# Designing a minibinder for a DUF1508 domain-containing protein

The target is a DUF1508 domain-containing protein. Its site consists mostly of strands and loops, mixing charged and nonpolar side chains, and faces a helical, 75-residue binder.

Target sequence: MSSWYELKANTSGTFRFRLKSGDGSTLLESGLYDDRETVERAIGEFRRHCGQEERYQKLIHSGGKNYFVLRGAEKEVLVTSHLYDSEAARREAISLIAEVGQTTLVKDAA

Starting binder: MISERDLREYRNMLEFIAENPEGSIEDLEVLMLAEPESSAGRRMFKRLFRKYGEREVLRVMYEFLAEVERRRAAA

This is the structural model for those sequences.
Amino acid sequence: MSSWYELKANTSGTFRFRLKSGDGSTLLESGLYDDRETVERAIGEFRRHCGQEERYQKLIHSGGKNYFVLRGAEKEVLVTSHLYDSEAARREAISLIAEVGQTTLVKDAA
Amino acid sequence: MISERDLREYRNMLEFIAENPEGSIEDLEVLMLAEPESSAGRRMFKRLFRKYGEREVLRVMYEFLAEVERRRAAA
């Protein structure tokens, strides 16, 4: 099963996306957007840049856990990752995201 | 002190971010603190920081995260 972008809105009309792995796990979550058009544009920007390794900024959260942000062409943060227990786990997640983020499948959450 | 209206809006946003049962409390903290620059969440944080100061806004966020942790422990 291919990966996909899951769109969701809350009752206030605020949107976000998640990149889902083929096994249904969530690889990353977006920030919040004002409407559907804006979140769909954000998916397009993420898809355009997620394959470019230089766009990932690797960071350390308080407590020492690893995470990253993906930056767009103007260095704006597009997404922020989960926390990973090791640098190796973060590296593997980035490799997977760079590969599967190319998907054009977009689904509304149930 | 954050006004009643602003607190309600802020908590609604925090609840939406926290609709991630797969995420740890630390994952939620990272998502809240690192909202993308152009996002609605970042705009709300910036507005509240300007109006009430970082200390007050972050205090409410961490109290909310503690509340989420308690809910999960009770379930």

All structures and outcomes here are computed predictions, untested by experiment. Each variant is compared with the parent sequence, the best design up to that point.

## I17→W, D27→M and A34→L

Problem: After these mutations, is the binder predicted to bind more or less avidly?

Solution: Far less avidly, it seems. In the parent sequence, binder I17 rests on target L32, while binder D27 and A34 hydrogen-bond to target L83 and T80. Methionine cannot replace aspartate's oxygens, and added bulk may crowd the interface, but no reliable complex emerges to separate these possibilities.

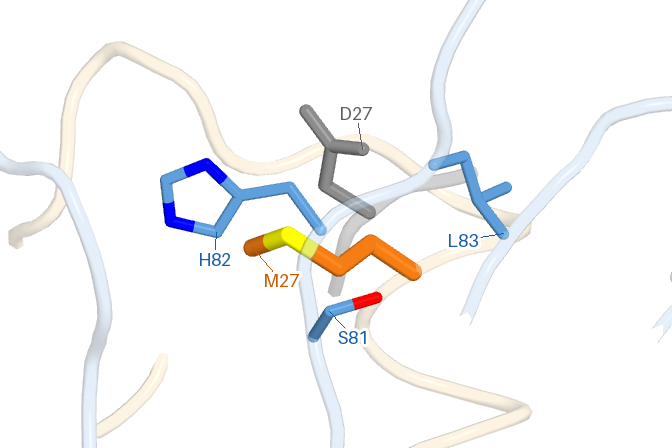
D27→M beside target S81, H82 and L83, with the old side chain gray, the new one orange and target residues blue. Dashes in these pictures mark polar contacts in a single prediction; only those that persist from model to model count as bonds in the text.

## V30→I, P36→I and A40→L

Problem: Should this variant be expected to bind worse than the parent sequence?

Solution: No, it is predicted to bind far better and becomes the parent sequence. Binder I30 keeps valine's contacts with target H61, Y67 and L83 and adds T80 and H82, while binder E29 gains a hydrogen bond to target H61. Binder positions 36 and 40 lose steady contact. Fuller packing at 30 is a plausible explanation, though no mutation is isolated.

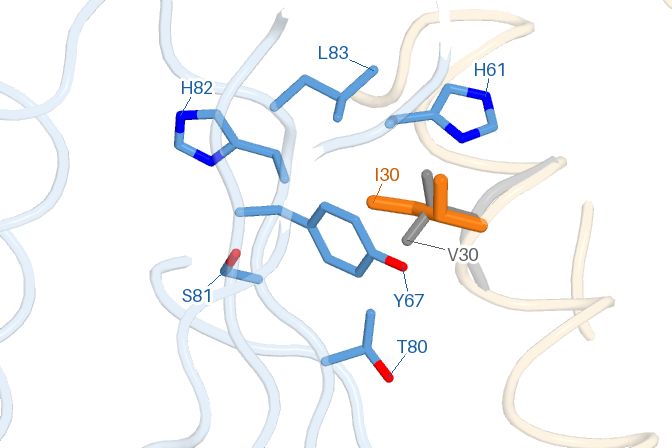
V30→I among target H61, Y67, T80, H82 and L83.

## D27→E

Problem: Does this mutation improve predicted binding?

Solution: No, predicted binding is on a par, so the parent sequence stays. The longer glutamate keeps the hydrogen bond to the target L83 backbone, adds one to H82 and touches L83 as well. Binder E26 loses its own L83 contact, perhaps offsetting the gain.

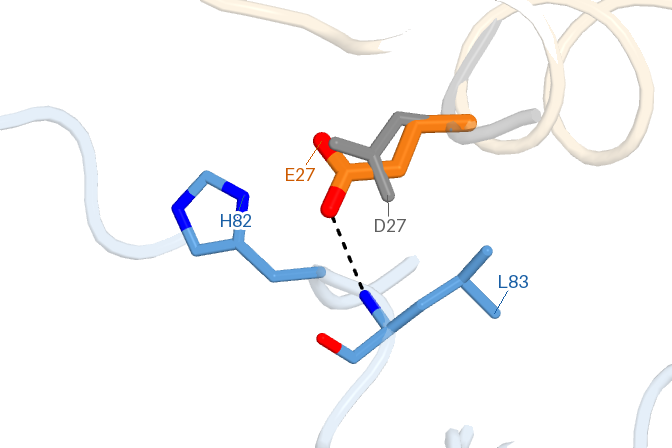
D27→E beside target H82 and L83.

## E35→L, E37→D and S38→H

Problem: Do these mutations strengthen, weaken or preserve modelled binding?

Solution: They weaken it greatly, by this estimate. Binder E35 and S38 originally hydrogen-bond to the backbones of target L32 and V77, and binder E37 pairs with target R71. Leucine's side chain cannot hydrogen-bond and aspartate has less reach, but the variant's placement is too uncertain to assign blame.

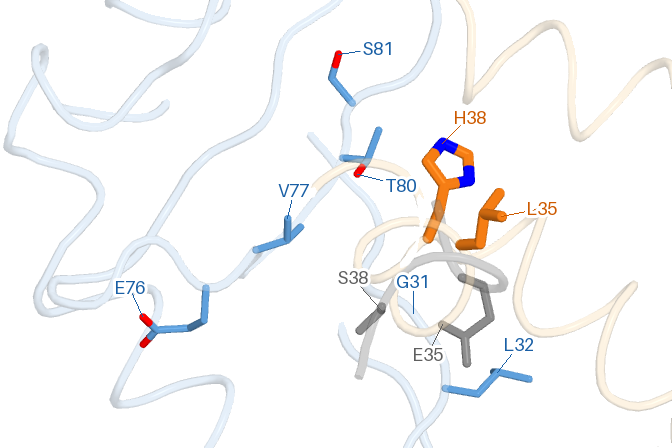
E35→L and S38→H with target G31, L32, E76 and V77.

## F16→W, E22→N and S39→Y

Problem: Is this variant a predicted gain or loss for binding?

Solution: Seemingly a large loss. In the parent sequence, binder F16 covers a patch including target K8, R16 and L32, binder E22 hydrogen-bonds to target T26, and binder S39 has no lasting contact. The variant lacks a dependable binding position, so contacts leave the loss unexplained.

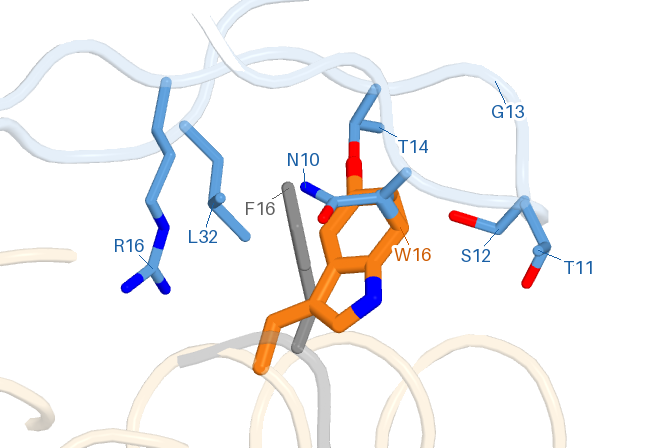
F16→W near target N10, T14, R16 and L32.

## E37→A

Problem: After this mutation, is binding expected to be more or less avid?

Solution: Much less avid, it seems. Alanine removes the carboxylate that forms a salt bridge with target R71, and the binder can no longer be placed reliably. Since this is the only mutation, that charge pair probably serves as an anchor.

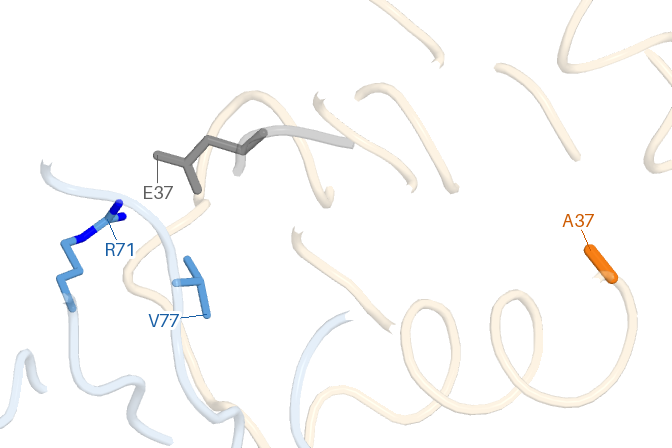
E37→A laid onto the earlier design's pose, beside target R71 and V77.

## F16→W

Problem: Should this mutation alone make predicted binding worse?

Solution: No, binding is predicted to be better, and the mutation is carried forward. Tryptophan retains packing against target K8, A9, N10, R16 and L32, gives up T14 and F15, and makes a backbone hydrogen bond to R16. Binder E37 and L40 gain backbone bonds to target V77 and L32, suggesting that the larger ring helps seat the whole binder.

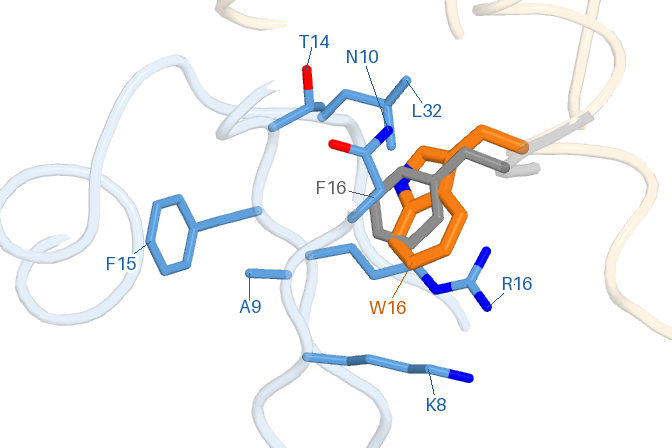
F16→W against target K8, A9, N10, R16 and L32.

## E19→Q and S39→I

Problem: Compared with the parent sequence, has modelled binding improved?

Solution: No, it has declined sharply in the model. Binder E19 forms salt bridges with target K8 and R16 in the parent sequence, and binder S39 touches target Y33. Neutral glutamine cannot form salt bridges, a likely cost, although no trustworthy complex shows what either mutation does.

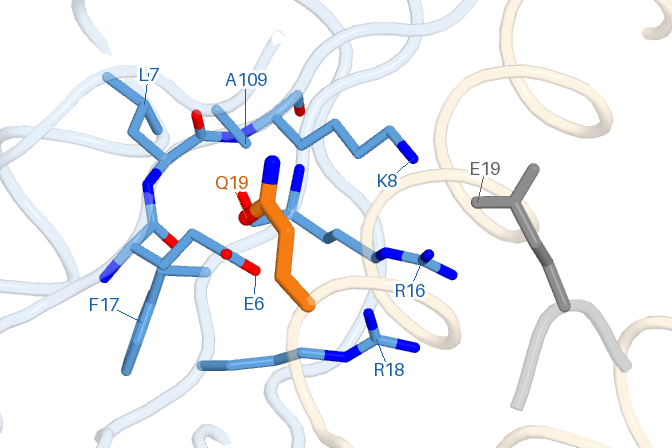
E19→Q laid onto the earlier design's pose, near target K8, R16 and R18.

## E29→L, I30→V and E35→R

Problem: By the best estimate, is binding strengthened, weakened or preserved?

Solution: Greatly weakened, the prediction says. Binder L29 only grazes target H61, losing glutamate's hydrogen bond, and the smaller V30 no longer reaches target T80 or H82. Binder R35 pairs with target E29 but sits near the positive target R16. Repulsion and thinner packing may both contribute.

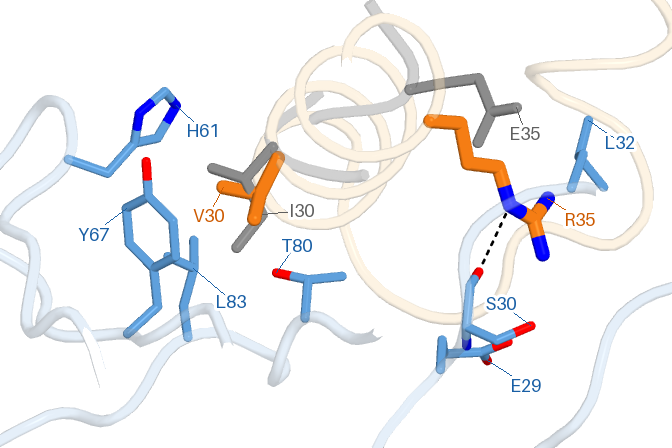
I30→V and E35→R with target E29, L32, H61, Y67 and L83.

## S39→P and L40→F

Problem: Is this pair a gain or a loss for computed binding?

Solution: Seemingly neither, and it is not carried forward. Proline keeps serine's contact with target Y33 and adds E76. Phenylalanine keeps leucine's contacts with target L32 and Y33 and adds T14. Binder R42, however, loses its hydrogen bond to target E74, which may cancel the extra packing.

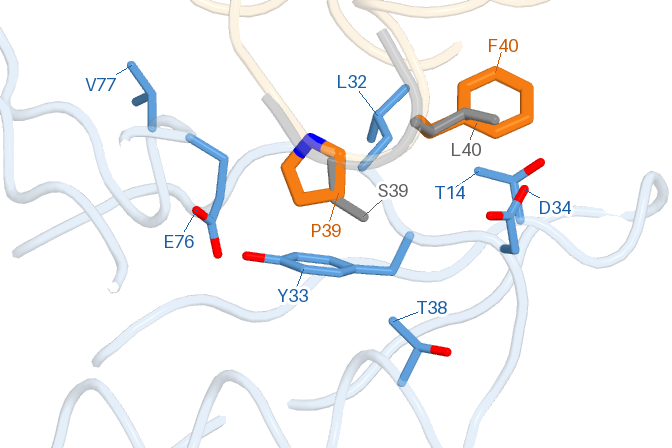
S39→P and L40→F near target T14, L32, Y33 and E76.

## W16→N, E19→Q and E37→V

Problem: After these mutations, does the modelled binder bind more or less avidly?

Solution: Far less avidly, it seems. The binder gives up its broad ring at 16, its charge facing target K8 and R16, and its charge facing target R71. No credible bound arrangement remains, and any of these losses could contribute.

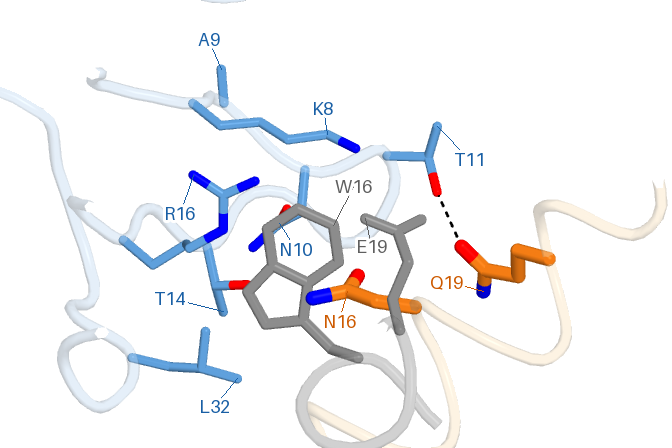
W16→N and E19→Q near target K8, N10, R16 and L32.

## E19→K, D27→L and R42→K

Problem: Should this variant bind worse than the parent sequence, according to the model?

Solution: Yes, it is predicted to be far worse. Binder K19 would bring positive charge toward target K8 and R16. Leucine cannot keep aspartate's hydrogen bond to target L83, and lysine may not reproduce arginine's to target E74. These remain inferences, since the complex is poorly defined.

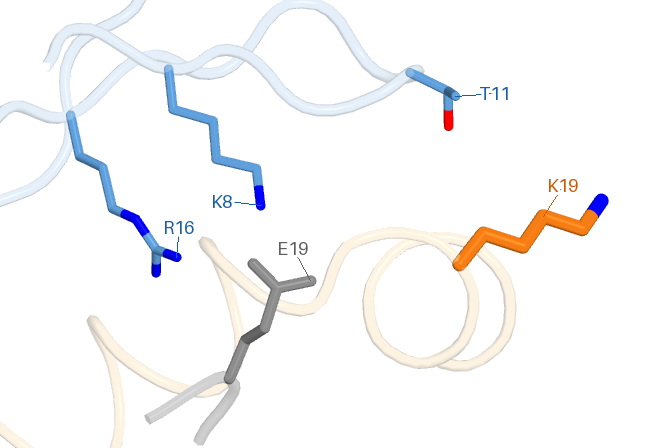
E19→K laid onto the earlier design's pose, near target K8, T11 and R16.

## D27→E and L40→Y

Problem: Does this version have improved predicted binding?

Solution: Yes, predicted binding improves, and it becomes the parent sequence. Tyrosine keeps the backbone bond to target L32 and extends leucine's packing from L32 and Y33 to T14 and D34. Glutamate again hydrogen-bonds to target H82. Binder W16 gains a hydrogen bond to target T14, and binder R42 a salt bridge with target E74. D27→E alone is neutral in an earlier background, pointing to tyrosine or the combination.

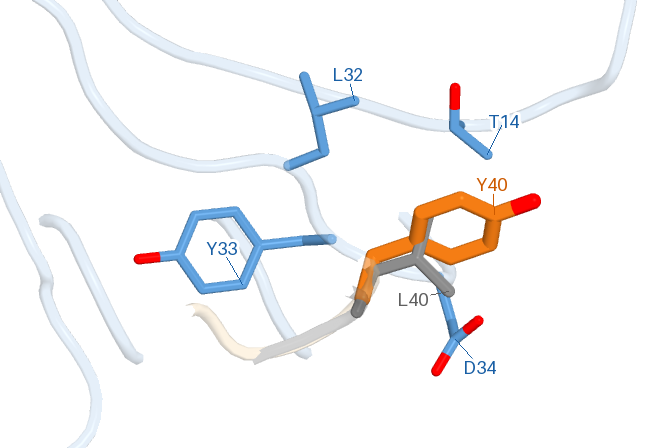
L40→Y against target T14, L32, Y33 and D34.

## E19→Q and E35→L

Problem: Do these mutations strengthen, weaken or preserve computed binding?

Solution: They weaken it severely, by this estimate. Both remove binder acids: E19 pairs with target K8, and E35 lies over target G31 and L32, hydrogen-bonding to the latter's backbone. The variant finds no convincing placement, perhaps because those polar contacts orient the binder.

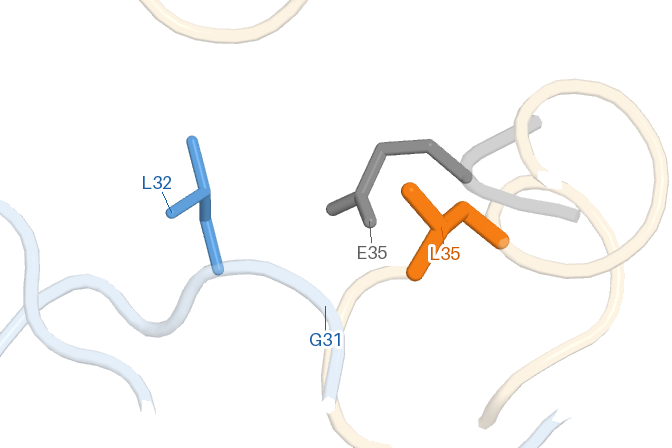
E35→L beside target G31 and L32.

## I17→D, L31→M and Y40→M

Problem: Is this variant an expected gain or loss for binding?

Solution: Seemingly a heavy loss. Aspartate only brushes the nonpolar target L32 on which isoleucine rests. Binder M31 keeps target E29 but loses T80, and binder M40 loses target D34. Looser packing and a charge beside a greasy surface are plausible causes.

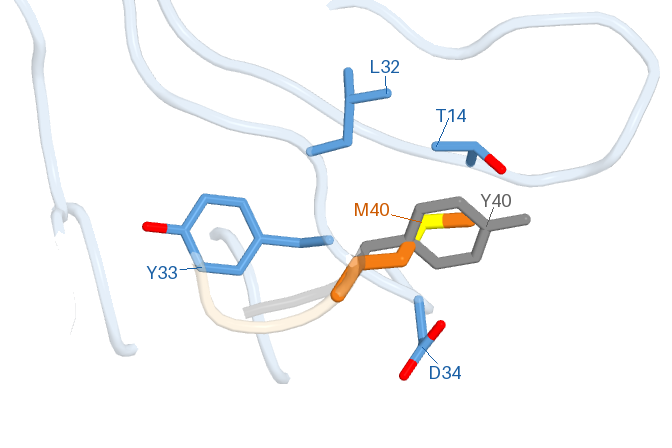
Y40→M with target T14, L32, Y33 and D34.

## E29→Q and E37→D

Problem: After these binder mutations, is predicted binding more or less avid?

Solution: Less avid, it seems. Glutamine still touches target H61 but loses the hydrogen bond, whereas aspartate keeps both the salt bridge to target R71 and the backbone bond to V77. Binder W16 shifts off target K8 and A9, so the lost bond or altered seating may be responsible.

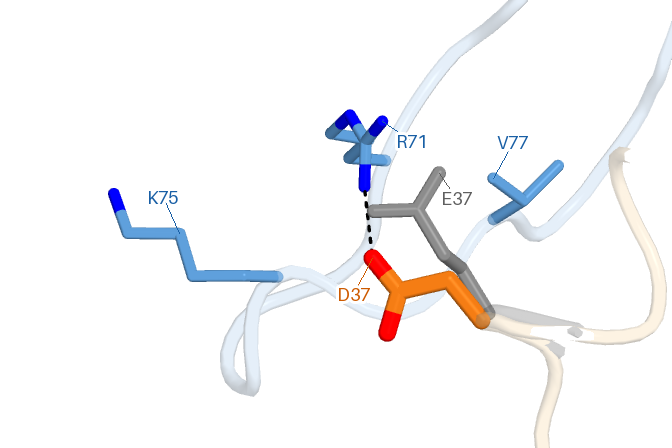
E37→D near target R71, K75 and V77.

## R42→H

Problem: Should this variant be expected to bind worse?

Solution: Yes, far worse in the prediction. Arginine holds target E74 through both its charge and its backbone. The shorter, mostly neutral histidine instead meets target T14, L32, Y33 and D34, the patch binder Y40 occupies in the parent sequence. This suggests that the third helix shifts into a poorer position.

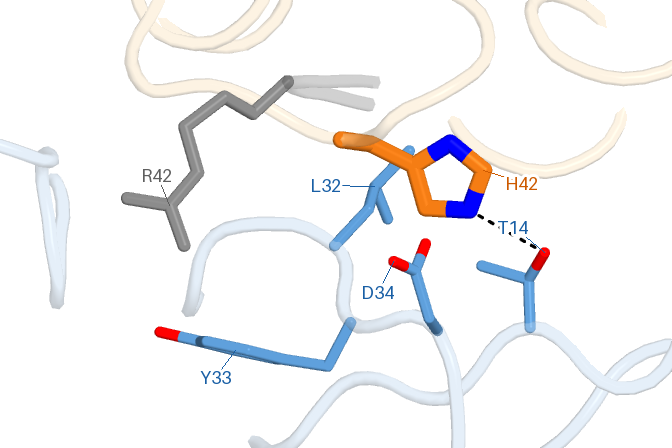
R42→H with the old binder laid onto the new pose, near target T14, L32, Y33 and D34.

## I30→V and Y40→R

Problem: Against the parent sequence, has computed binding improved?

Solution: No, computed binding has declined. Valine loses isoleucine's contacts with target T80 and L83. Arginine gains a salt bridge with target D34 but drops tyrosine's contact with T14. The new charge pair apparently does not repay the lost packing.

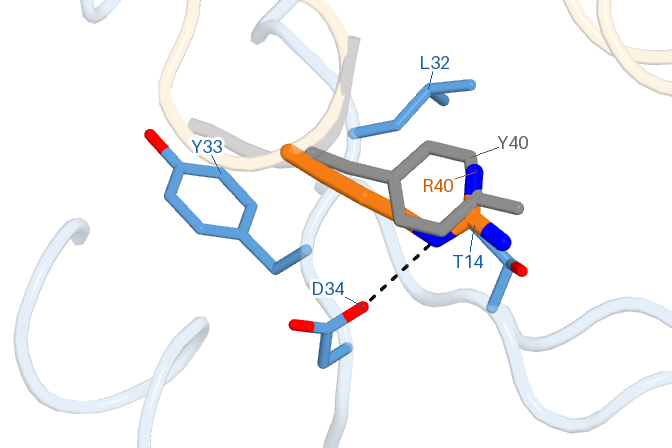
Y40→R beside target T14, L32, Y33 and D34.

## The resulting design

The best design overall carries F16→W, D27→E, V30→I, P36→I and A40→Y, and is predicted to bind far better than the start.

Final binder: MISERDLREYRNMLEWIAENPEGSIEELEILMLAEIESSYGRRMFKRLFRKYGEREVLRVMYEFLAEVERRRAAA

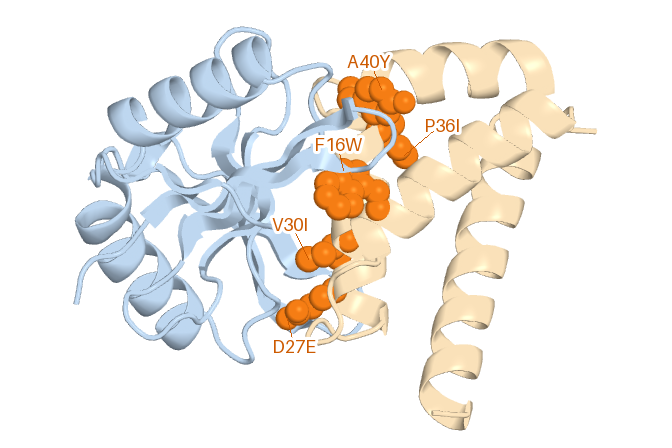
The whole final complex, with the target pale blue, the binder pale orange and side chains that differ from the start as orange spheres.

## What this target wants from a binder

The predictions favor tryptophan at binder position 16, spread over target K8, R16 and L32. With less direct evidence, they favor isoleucine at 30 against target H61, Y67, T80 and L83, and tyrosine at 40 across target T14, L32, Y33 and D34.

Around this packing they favor matched charges. Single mutations support binder E37 opposite target R71 and binder R42 opposite target E74. Combined mutations suggest keeping binder glutamates at 19, 29 and 35, facing target K8, H61 and the L32 backbone, along with either acid at 27 and isoleucine at 17.

The modelled results argue against stripping these charges, shrinking the side chain at 30, or putting positive charge near target K8 and R16.